The target was an HTH-like domain-containing protein from Phocaeicola vulgatus.

Target sequence: MNIDELAQKLEKMFNSGENKNAMTQLFMIIYYDEITRLCQKEFYSINSFCRTLQEKAHLSGKTYYIELRKGYKLAKYVKVRTEYINHW

Starting nanobody, numbered sequentially along the chain: QVQLQESGGGLVQAGGSLRLSCAASGNISSILFTGWYRQAPGKEREFVAGISSAGYTKYADSVKGRFTISRDNAKNTVYLQMNSLKPEDTAVYYCAVGTTDISDDGDEGEYWGQGTQVTVSS

In silico complex, binder last:
Amino acid sequence: MNIDELAQKLEKMFNSGENKNAMTQLFMIIYYDEITRLCQKEFYSINSFCRTLQEKAHLSGKTYYIELRKGYKLAKYVKVRTEYINHW
Amino acid sequence: QVQLQESGGGLVQAGGSLRLSCAASGNISSILFTGWYRQAPGKEREFVAGISSAGYTKYADSVKGRFTISRDNAKNTVYLQMNSLKPEDTAVYYCAVGTTDISDDGDEGEYWGQGTQVTVSS
Repeated sequence: MNIDELAQKLEKMFNSGENKNAMTQLFMIIYYDEITRLCQKEFYSINSFCRTLQEKAHLSGKTYYIELRKGYKLAKYVKVRTEYINHW
Repeated sequence: QVQLQESGGGLVQAGGSLRLSCAASGNISSILFTGWYRQAPGKEREFVAGISSAGYTKYADSVKGRFTISRDNAKNTVYLQMNSLKPEDTAVYYCAVGTTDISDDGDEGEYWGQGTQVTVSS
């Protein structure tokens, strides 16, 4: 999965009608392994990846990359309930 | 937290070779990739080469075929073999790592070495 495909999934979750901050963080938790693998492959720092992803997903605020980073940091401590893994 | 120690810079004639080393210590498991960057006087810092923890490599077009990046996992050290050096390669060379261990304050999650001077005389 490339960054543009991830951005499309983020944009869909962001515009789902749910809480935007929650969905932004949840996206990073769901896709943690994919994102980490892509950063290794394409030489993104996590911060540059989050900034690029915010732009490509057309998020409505300039600071949502901060919520993406928060989700990334949280991901190692949590598991997503199975009914929400492929929900969006 | 990752600490980086660079070595191997110096003065060399055009057409010569140098090998730079970047030894890492601290939270090694957090490293996503190690990159070499360079900055010549009055110019912006530019990417030279990178190697990921998964073994992917990437090179700037200006160094392809002349520079080779490699890693010795037993020593936690990344090397940049620089062959066929040109005066245009003259710069301070920095190694840096990207990590999964990012800060709350929006730091880049990158750690940088002190830099090592490479000077290529004609």

Every structure and binding effect described here was predicted by computation, not measured.

S52N+K58F on this target: a probable large impairment relative to the starting design, the first reference. In the binder's CDR2, Ser52 had hydrogen-bonded to the backbone of target Gln40 and rested against Gln40 and Phe43. Asn52 did the same, and Phe58 met Phe43 as Lys58 had. Only binder Tyr56's contact with target Lys41 disappeared, so the contacts explained little of the drop.

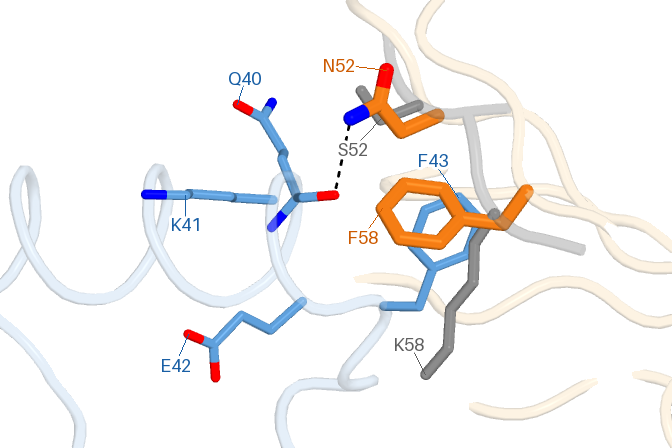
S52N+K58F beside target Gln40, Lys41, Glu42 and Phe43, with old side chains in gray, new ones in orange and target residues in blue. Only one of the repeated predictions is pictured each time, with dashes for its possible hydrogen bonds; only those that persist from model to model count as bonds in the text.

The takeaway for S52L+D104E was that predicted binding deteriorated sharply. In CDR3, Glu104 kept the salt bridge Asp104 had made with target Lys73. Leu52, lacking a hydroxyl, gave up the bond to the target's Gln40 backbone and lay against Lys41, Glu42 and Phe43. Binder Ser53 also lost its hydrogen bond to Gln40, and Tyr56 left Lys41, suggesting that the bulkier leucine had displaced CDR2.

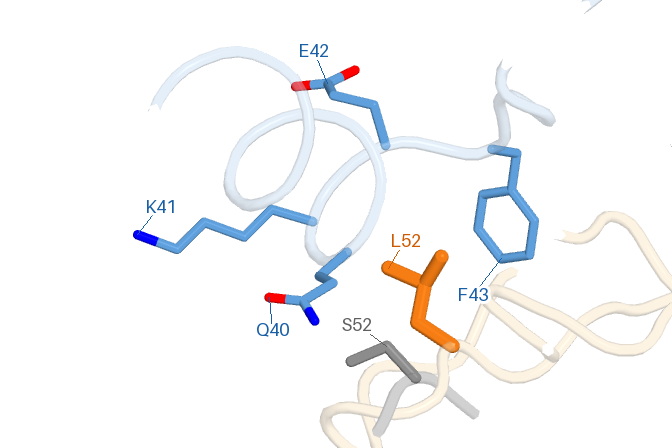
S52L with target Gln40, Lys41, Glu42 and Phe43.

Next came T100A+G106K, which improved predicted binding and became the reference. Both mutations lay in CDR3. Thr100 had leaned on target Tyr72, whereas the smaller Ala100 only grazed Tyr72 and Ile46. Gly106 had brushed target Arg69, and Lys106 hydrogen-bonded to it through the backbone. Binder Glu108 gained a backbone hydrogen bond to target Asn47. The loop may have settled better against the target, though neither mutation could be credited alone.

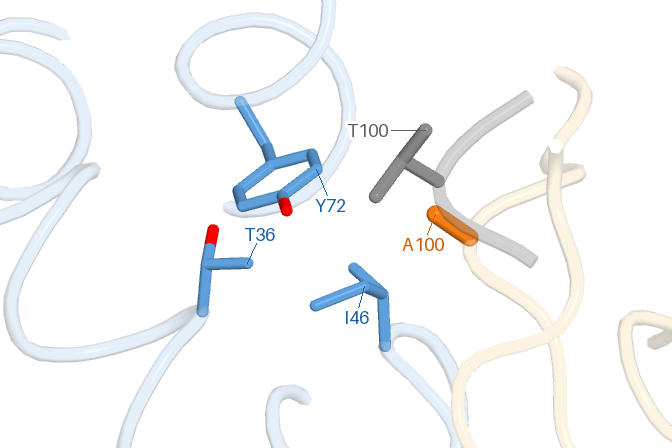
T100A with target Thr36, Ile46 and Tyr72.

The F33M+I51V variant, built from this new reference, was predicted to be much the weaker binder. In CDR1, Met33 kept Phe33's contacts with target Phe43 and Tyr44 and also reached Cys39. Val51 in CDR2, like Ile51, hardly met Phe43. Elsewhere, binder Tyr56 gained contact with target Gln40, but Ser52 lost its bond to the Gln40 backbone, Ala54 left Gln40 and Leu32 left target Ser45. A flexible chain replacing a rigid ring may have unsettled both loops.

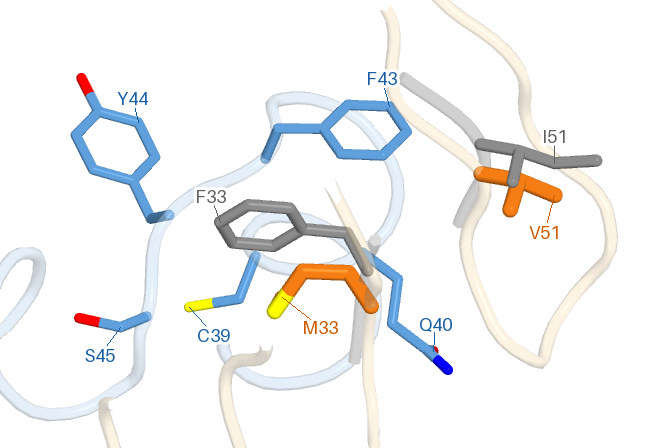
F33M+I51V with target Cys39, Gln40, Phe43, Tyr44 and Ser45.

S52N+K58V against the reference: a large predicted advantage to the reference. Asn52 again reproduced serine's bond to the target's Gln40 backbone, and Val58 still touched Phe43. Binder Leu32, however, lost target Ser45 and Ile46, and Ala54 lost Gln40, while Glu108 came against target Asn47. Asparagine had now fared badly with two different partners, hinting that a hydrogen bond could not make up for extra size at 52. Both variants also removed Lys58, which remained a possible cause.

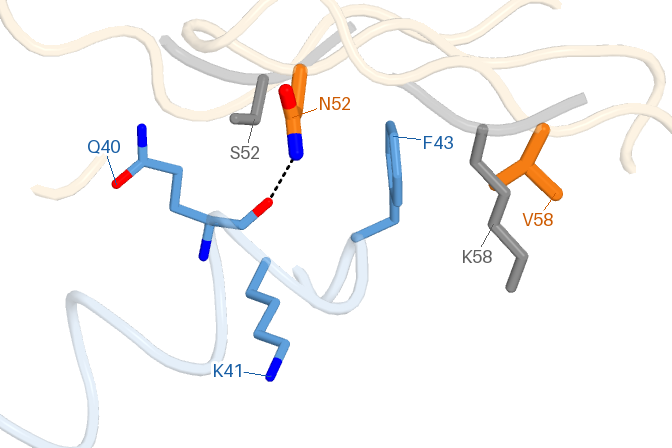
S52N+K58V with target Gln40, Lys41 and Phe43.

S52Q+G109D was a probable large impairment. In CDR3, Gly109 had only skimmed target Ser45, while Asp109 lay against Ile46 and Asn47 and hydrogen-bonded to them. Binder Asp101 gained a salt bridge with target Lys76. In CDR2, though, Gln52 stayed against target Gln40 and Phe43 without the backbone bond, and Ala54 and Tyr56 lost their contacts with Gln40 and Lys41. The new polar contacts apparently did not offset a disturbed CDR2.

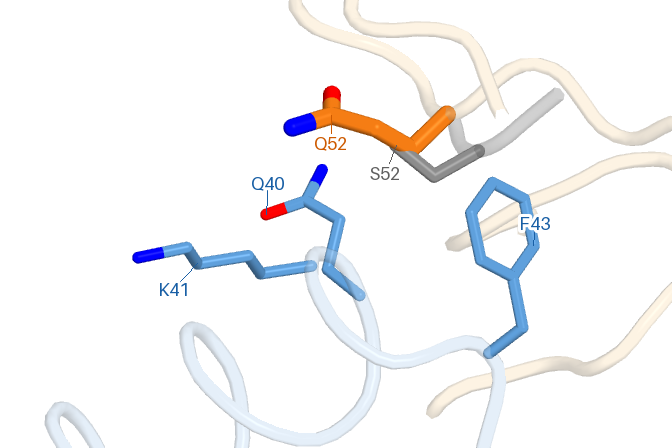
S52Q with target Gln40, Lys41 and Phe43.

With S52H+G109T, predicted binding deteriorated severely. The variant could not be placed reliably on the target, so no new contacts could be read. A histidine ring replacing the binder's small Ser52 beside target Gln40 and Phe43 fitted the idea of crowding, although threonine could also have restricted the loop at the formerly flexible Gly109.

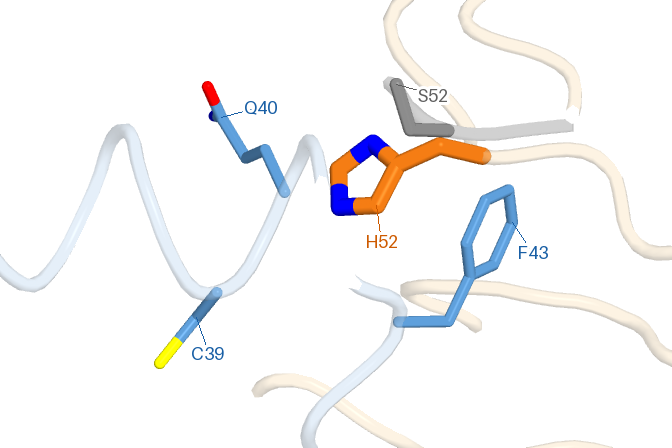
S52H with target Cys39, Gln40 and Phe43.

Then came D104P+G109P, which worsened predicted binding. Pro104 exchanged the salt bridge to target Lys73 for a backbone hydrogen bond to Asn47, and Pro109 had no lasting contact with the target. Binder Ile102 left target Tyr72, and Ser103 and Asp107 lost hydrogen bonds to Arg69 and Asn47. New contacts included a salt bridge from binder Asp105 to target Arg51. Proline constrains the backbone, and the pair seemed to push CDR3 into a less favorable arrangement.

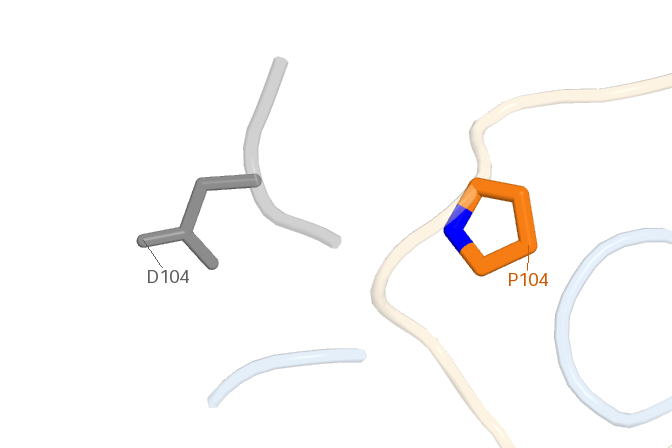
D104P, with the old binder laid onto the new pose and no target residue near enough to draw.

The Y56M+K106Y variant was computed to bind more weakly than the reference. Met56 touched target Lys41 as Tyr56 had, but Tyr106 lost the backbone hydrogen bond to target Arg69 and merely brushed it. Binder Ala54 also left target Gln40, and Asp107 lost its hydrogen bond to Asn47. With both CDR2 and CDR3 giving something up, either mutation could have been responsible.

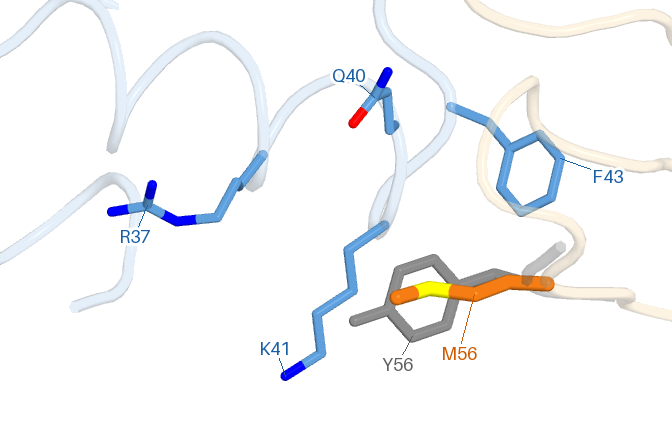
Y56M with target Arg37, Gln40, Lys41 and Phe43.

I51V+D107N against the reference: a predicted tie, so the reference stayed. Asp107 had hydrogen-bonded to target Asn47 and formed a salt bridge with Arg51. The neutral Asn107 held neither, but binder Glu108 took over both, suggesting that neighboring acids in CDR3 could cover for each other. Binder Asp104 lost its bridge to target Lys73. Val51 again scarcely touched target Phe43, and its apparent harmlessness here pointed to F33M as the likelier cause of the earlier drop.

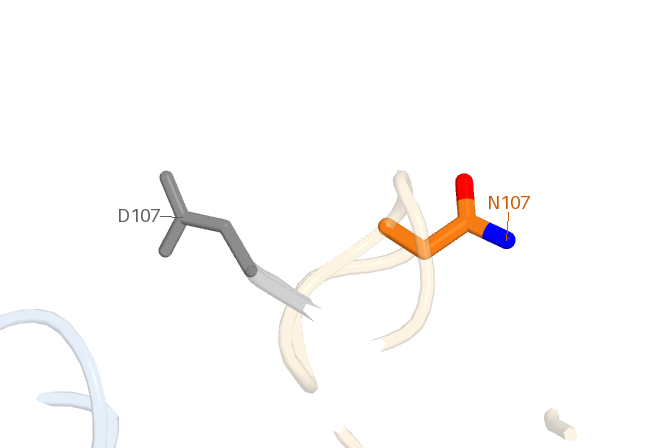
D107N, with the old binder laid onto the new pose and no target residue near enough to draw.

T57I+G98F was a probable improvement and became the reference, carrying T100A+G106K with it. At the base of CDR3, Gly98 had hardly reached target Ser45, whereas Phe98 set its ring against it. Ile57 in CDR2 stayed as marginal to target Phe43 as Thr57 had been. Binder Leu32 left Ser45, Thr99 lost a backbone hydrogen bond with target Ile46, and Asp104 lost its bridge to Lys73. Filling the space beside Ser45 was a plausible source of the gain, though G98F was not tested alone.

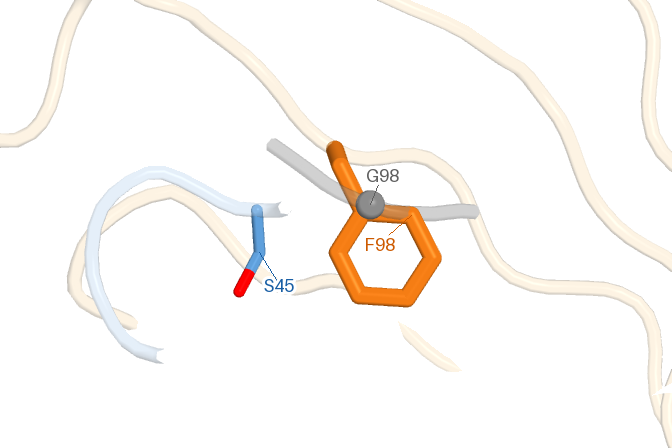
G98F with target Ser45.

The takeaway for F33T+S52A was that predicted binding held steady, and neither mutation was kept. Phe33 had spanned target Phe43, Tyr44 and Ser45, while Thr33 met Gln40 and Phe43. Ala52 stayed against Gln40 and Phe43 without a hydrogen bond. Binder Ser53 lost its bond to Gln40 too, but Ala54 formed one through the backbone. Binder Leu32 reached target Thr36, and framework Phe47 reached Phe43. Neither the ring at 33 nor the hydroxyl at 52 seemed indispensable when neighbors could compensate.

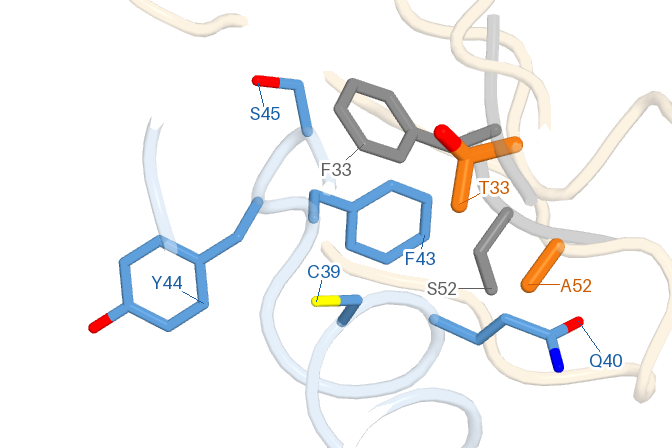
F33T+S52A with target Cys39, Gln40, Phe43, Tyr44 and Ser45.

Next was S52A+I102L, which left predicted binding about the same and the reference unchanged. Ala52 again lost the bond to target Gln40, and a backbone bond from binder Ala54 again replaced Ser53's. In CDR3, Leu102 kept Ile102's contacts with target Ile46, Arg69 and Lys73 but missed Tyr72. Alanine had now been tolerated twice, whereas every variant with a larger residue at 52 had fared far worse, so small size appeared to matter more than hydrogen bonding.

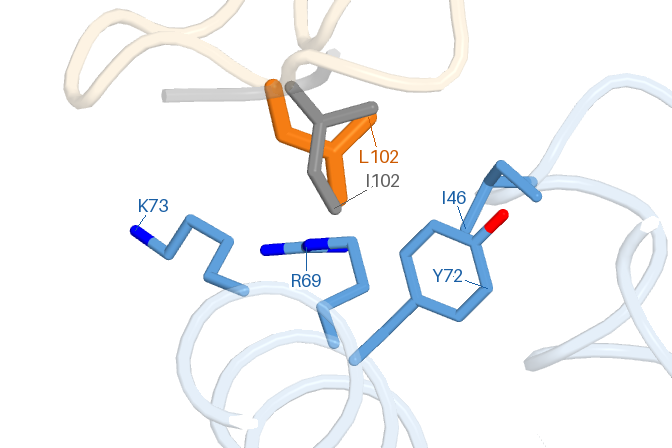
I102L with target Ile46, Arg69, Tyr72 and Lys73.

The F33S+S53G variant was modelled as a weaker binder than the reference. Ser33 retained target Phe43 but not Tyr44 or Ser45, and Gly53 could not make Ser53's side-chain hydrogen bond to Gln40. Binder Ser52 lost both its Gln40 backbone bond and its contact with Phe43. Binder Tyr56 moved from Phe43 toward target Arg37 and Gln40, while Phe98 reached Phe43. Unlike in the Ala52 variants, no replacement bond to Gln40 appeared, which may explain the different result.

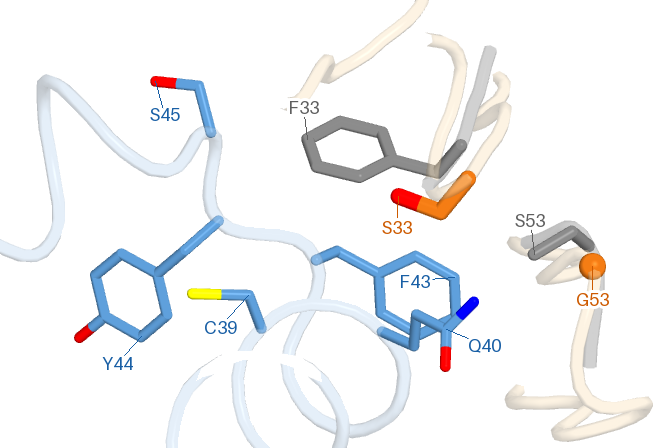
F33S+S53G with target Cys39, Gln40, Phe43, Tyr44 and Ser45.

L32F+A100I against the reference: a large predicted advantage to the reference. In CDR1, Leu32 had touched target Gln40 and Ile46, and Phe32 added Thr36 and Cys39. Ile100 pressed against target Tyr72, which Ala100 had only grazed. Binder Tyr56 gained target Gln40 and Asp107 bridged to Arg51, yet Ser52 lost its bond to the Gln40 backbone. The extra bulk may have propped the binder away from its preferred position despite the added contacts.

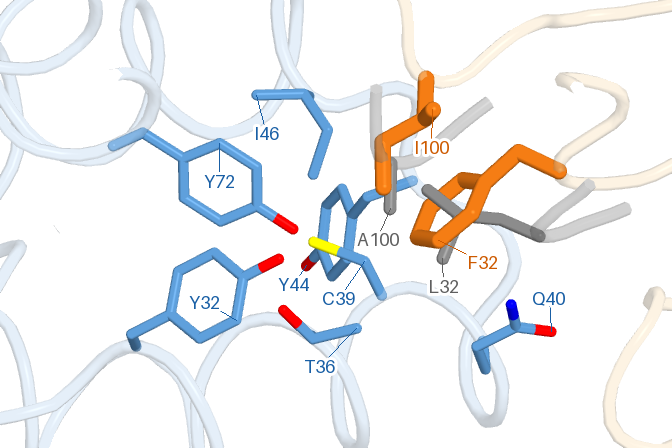
L32F+A100I with target Tyr32, Thr36, Cys39, Gln40, Tyr44, Ile46 and Tyr72.

L32F+T99L was a probable large impairment. In CDR3, Leu99 made only glancing contact with target Ile46, as Thr99 had. Phe32 again spread onto target Thr36 and Cys39, and binder Ser52 again lost its bond to the Gln40 backbone. The same disturbance with a different partner made L32F the likely cause, suggesting that the space between target Gln40 and Ile46 suited leucine better than an aromatic ring.

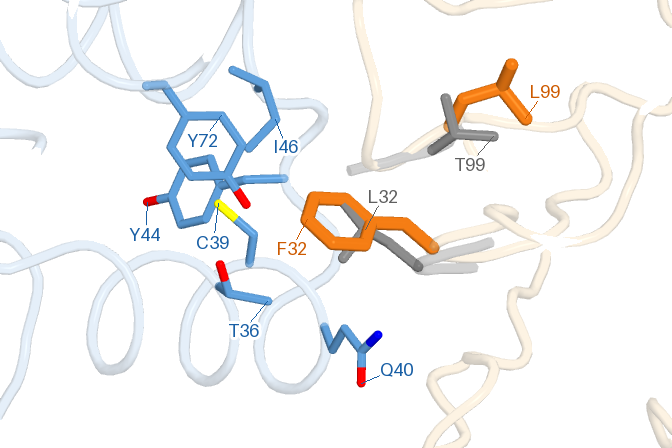
L32F+T99L with target Thr36, Cys39, Gln40, Tyr44, Ile46 and Tyr72.

With I57T+I102D, predicted binding deteriorated. The restored Thr57 remained at the fringe of target Phe43. Asp102 formed a salt bridge with target Arg69 and still touched Lys73, but gave up Ile102's contacts with Ile46 and Tyr72. Binder Asp107 gained a backbone hydrogen bond to Arg69. Despite its basic residues, this patch seemed to prefer a nonpolar side chain, which can lie along the carbon stems of arginine and lysine. Undoing T57I may also have contributed.

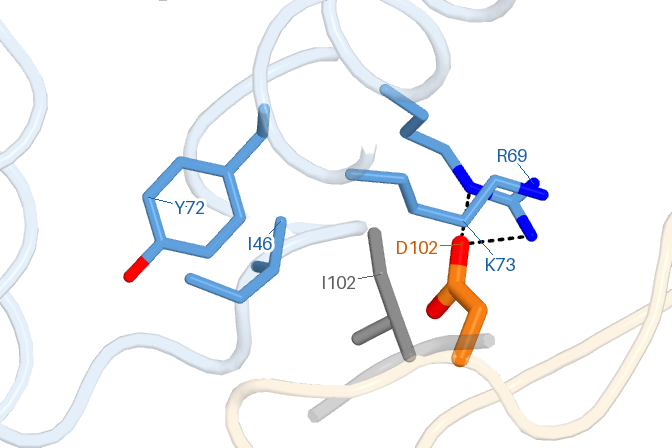
I102D with target Ile46, Arg69, Tyr72 and Lys73.

The best design overall was therefore the reference carrying T57I+G98F+T100A+G106K. It was predicted to bind better than the start, with a confidently modelled interface.

Final sequence: QVQLQESGGGLVQAGGSLRLSCAASGNISSILFTGWYRQAPGKEREFVAGISSAGYIKYADSVKGRFTISRDNAKNTVYLQMNSLKPEDTAVYYCAVFTADISDDKDEGEYWGQGTQVTVSS

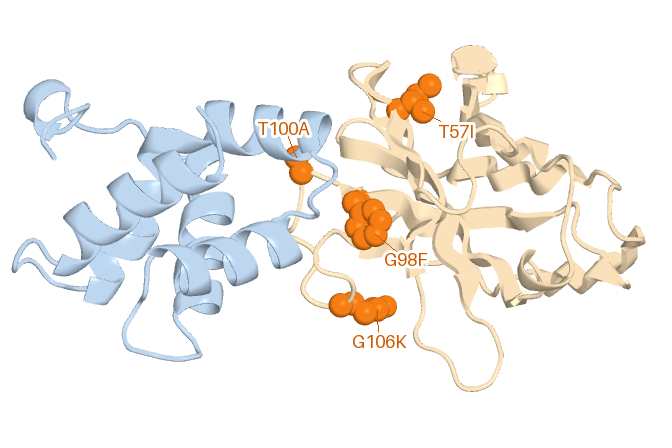
The final complex, with the target in pale blue, the binder in pale orange and the side chains that differ from the start as orange spheres.

The predictions favored a close fit around the target's Gln40 to Ser45 stretch. Binder position 52 needed to be small, serine or alanine, with CDR2 keeping a hydrogen bond to Gln40. Tyr56 and Lys58 lay against target Phe43, and Leu32 sat between Gln40 and Ile46. Phe33 covered Phe43, Tyr44 and Ser45, although threonine was tolerated there alongside Ala52.

In CDR3, the predictions favored Phe98 against target Ser45, a small Ala100, and isoleucine or leucine at 102 against Ile46, Arg69 and Lys73. Ala100 arrived with Lys106, and Phe98 with Ile57, so their separate contributions stayed unresolved. The acidic residues appeared able to trade partners. In the final model, binder Asp105 paired with target Lys73, Glu108 with Arg69 and Glu110 with Ser45.

The predictions argued most strongly against anything larger than serine at binder position 52 and against phenylalanine at 32. More tentatively, they disfavored methionine at 33, shrinking 33 and 53 together, aspartate at 102 and paired prolines at 104 and 109. Added contacts did not rescue predicted binding in variants that loosened CDR2's hold on target Gln40.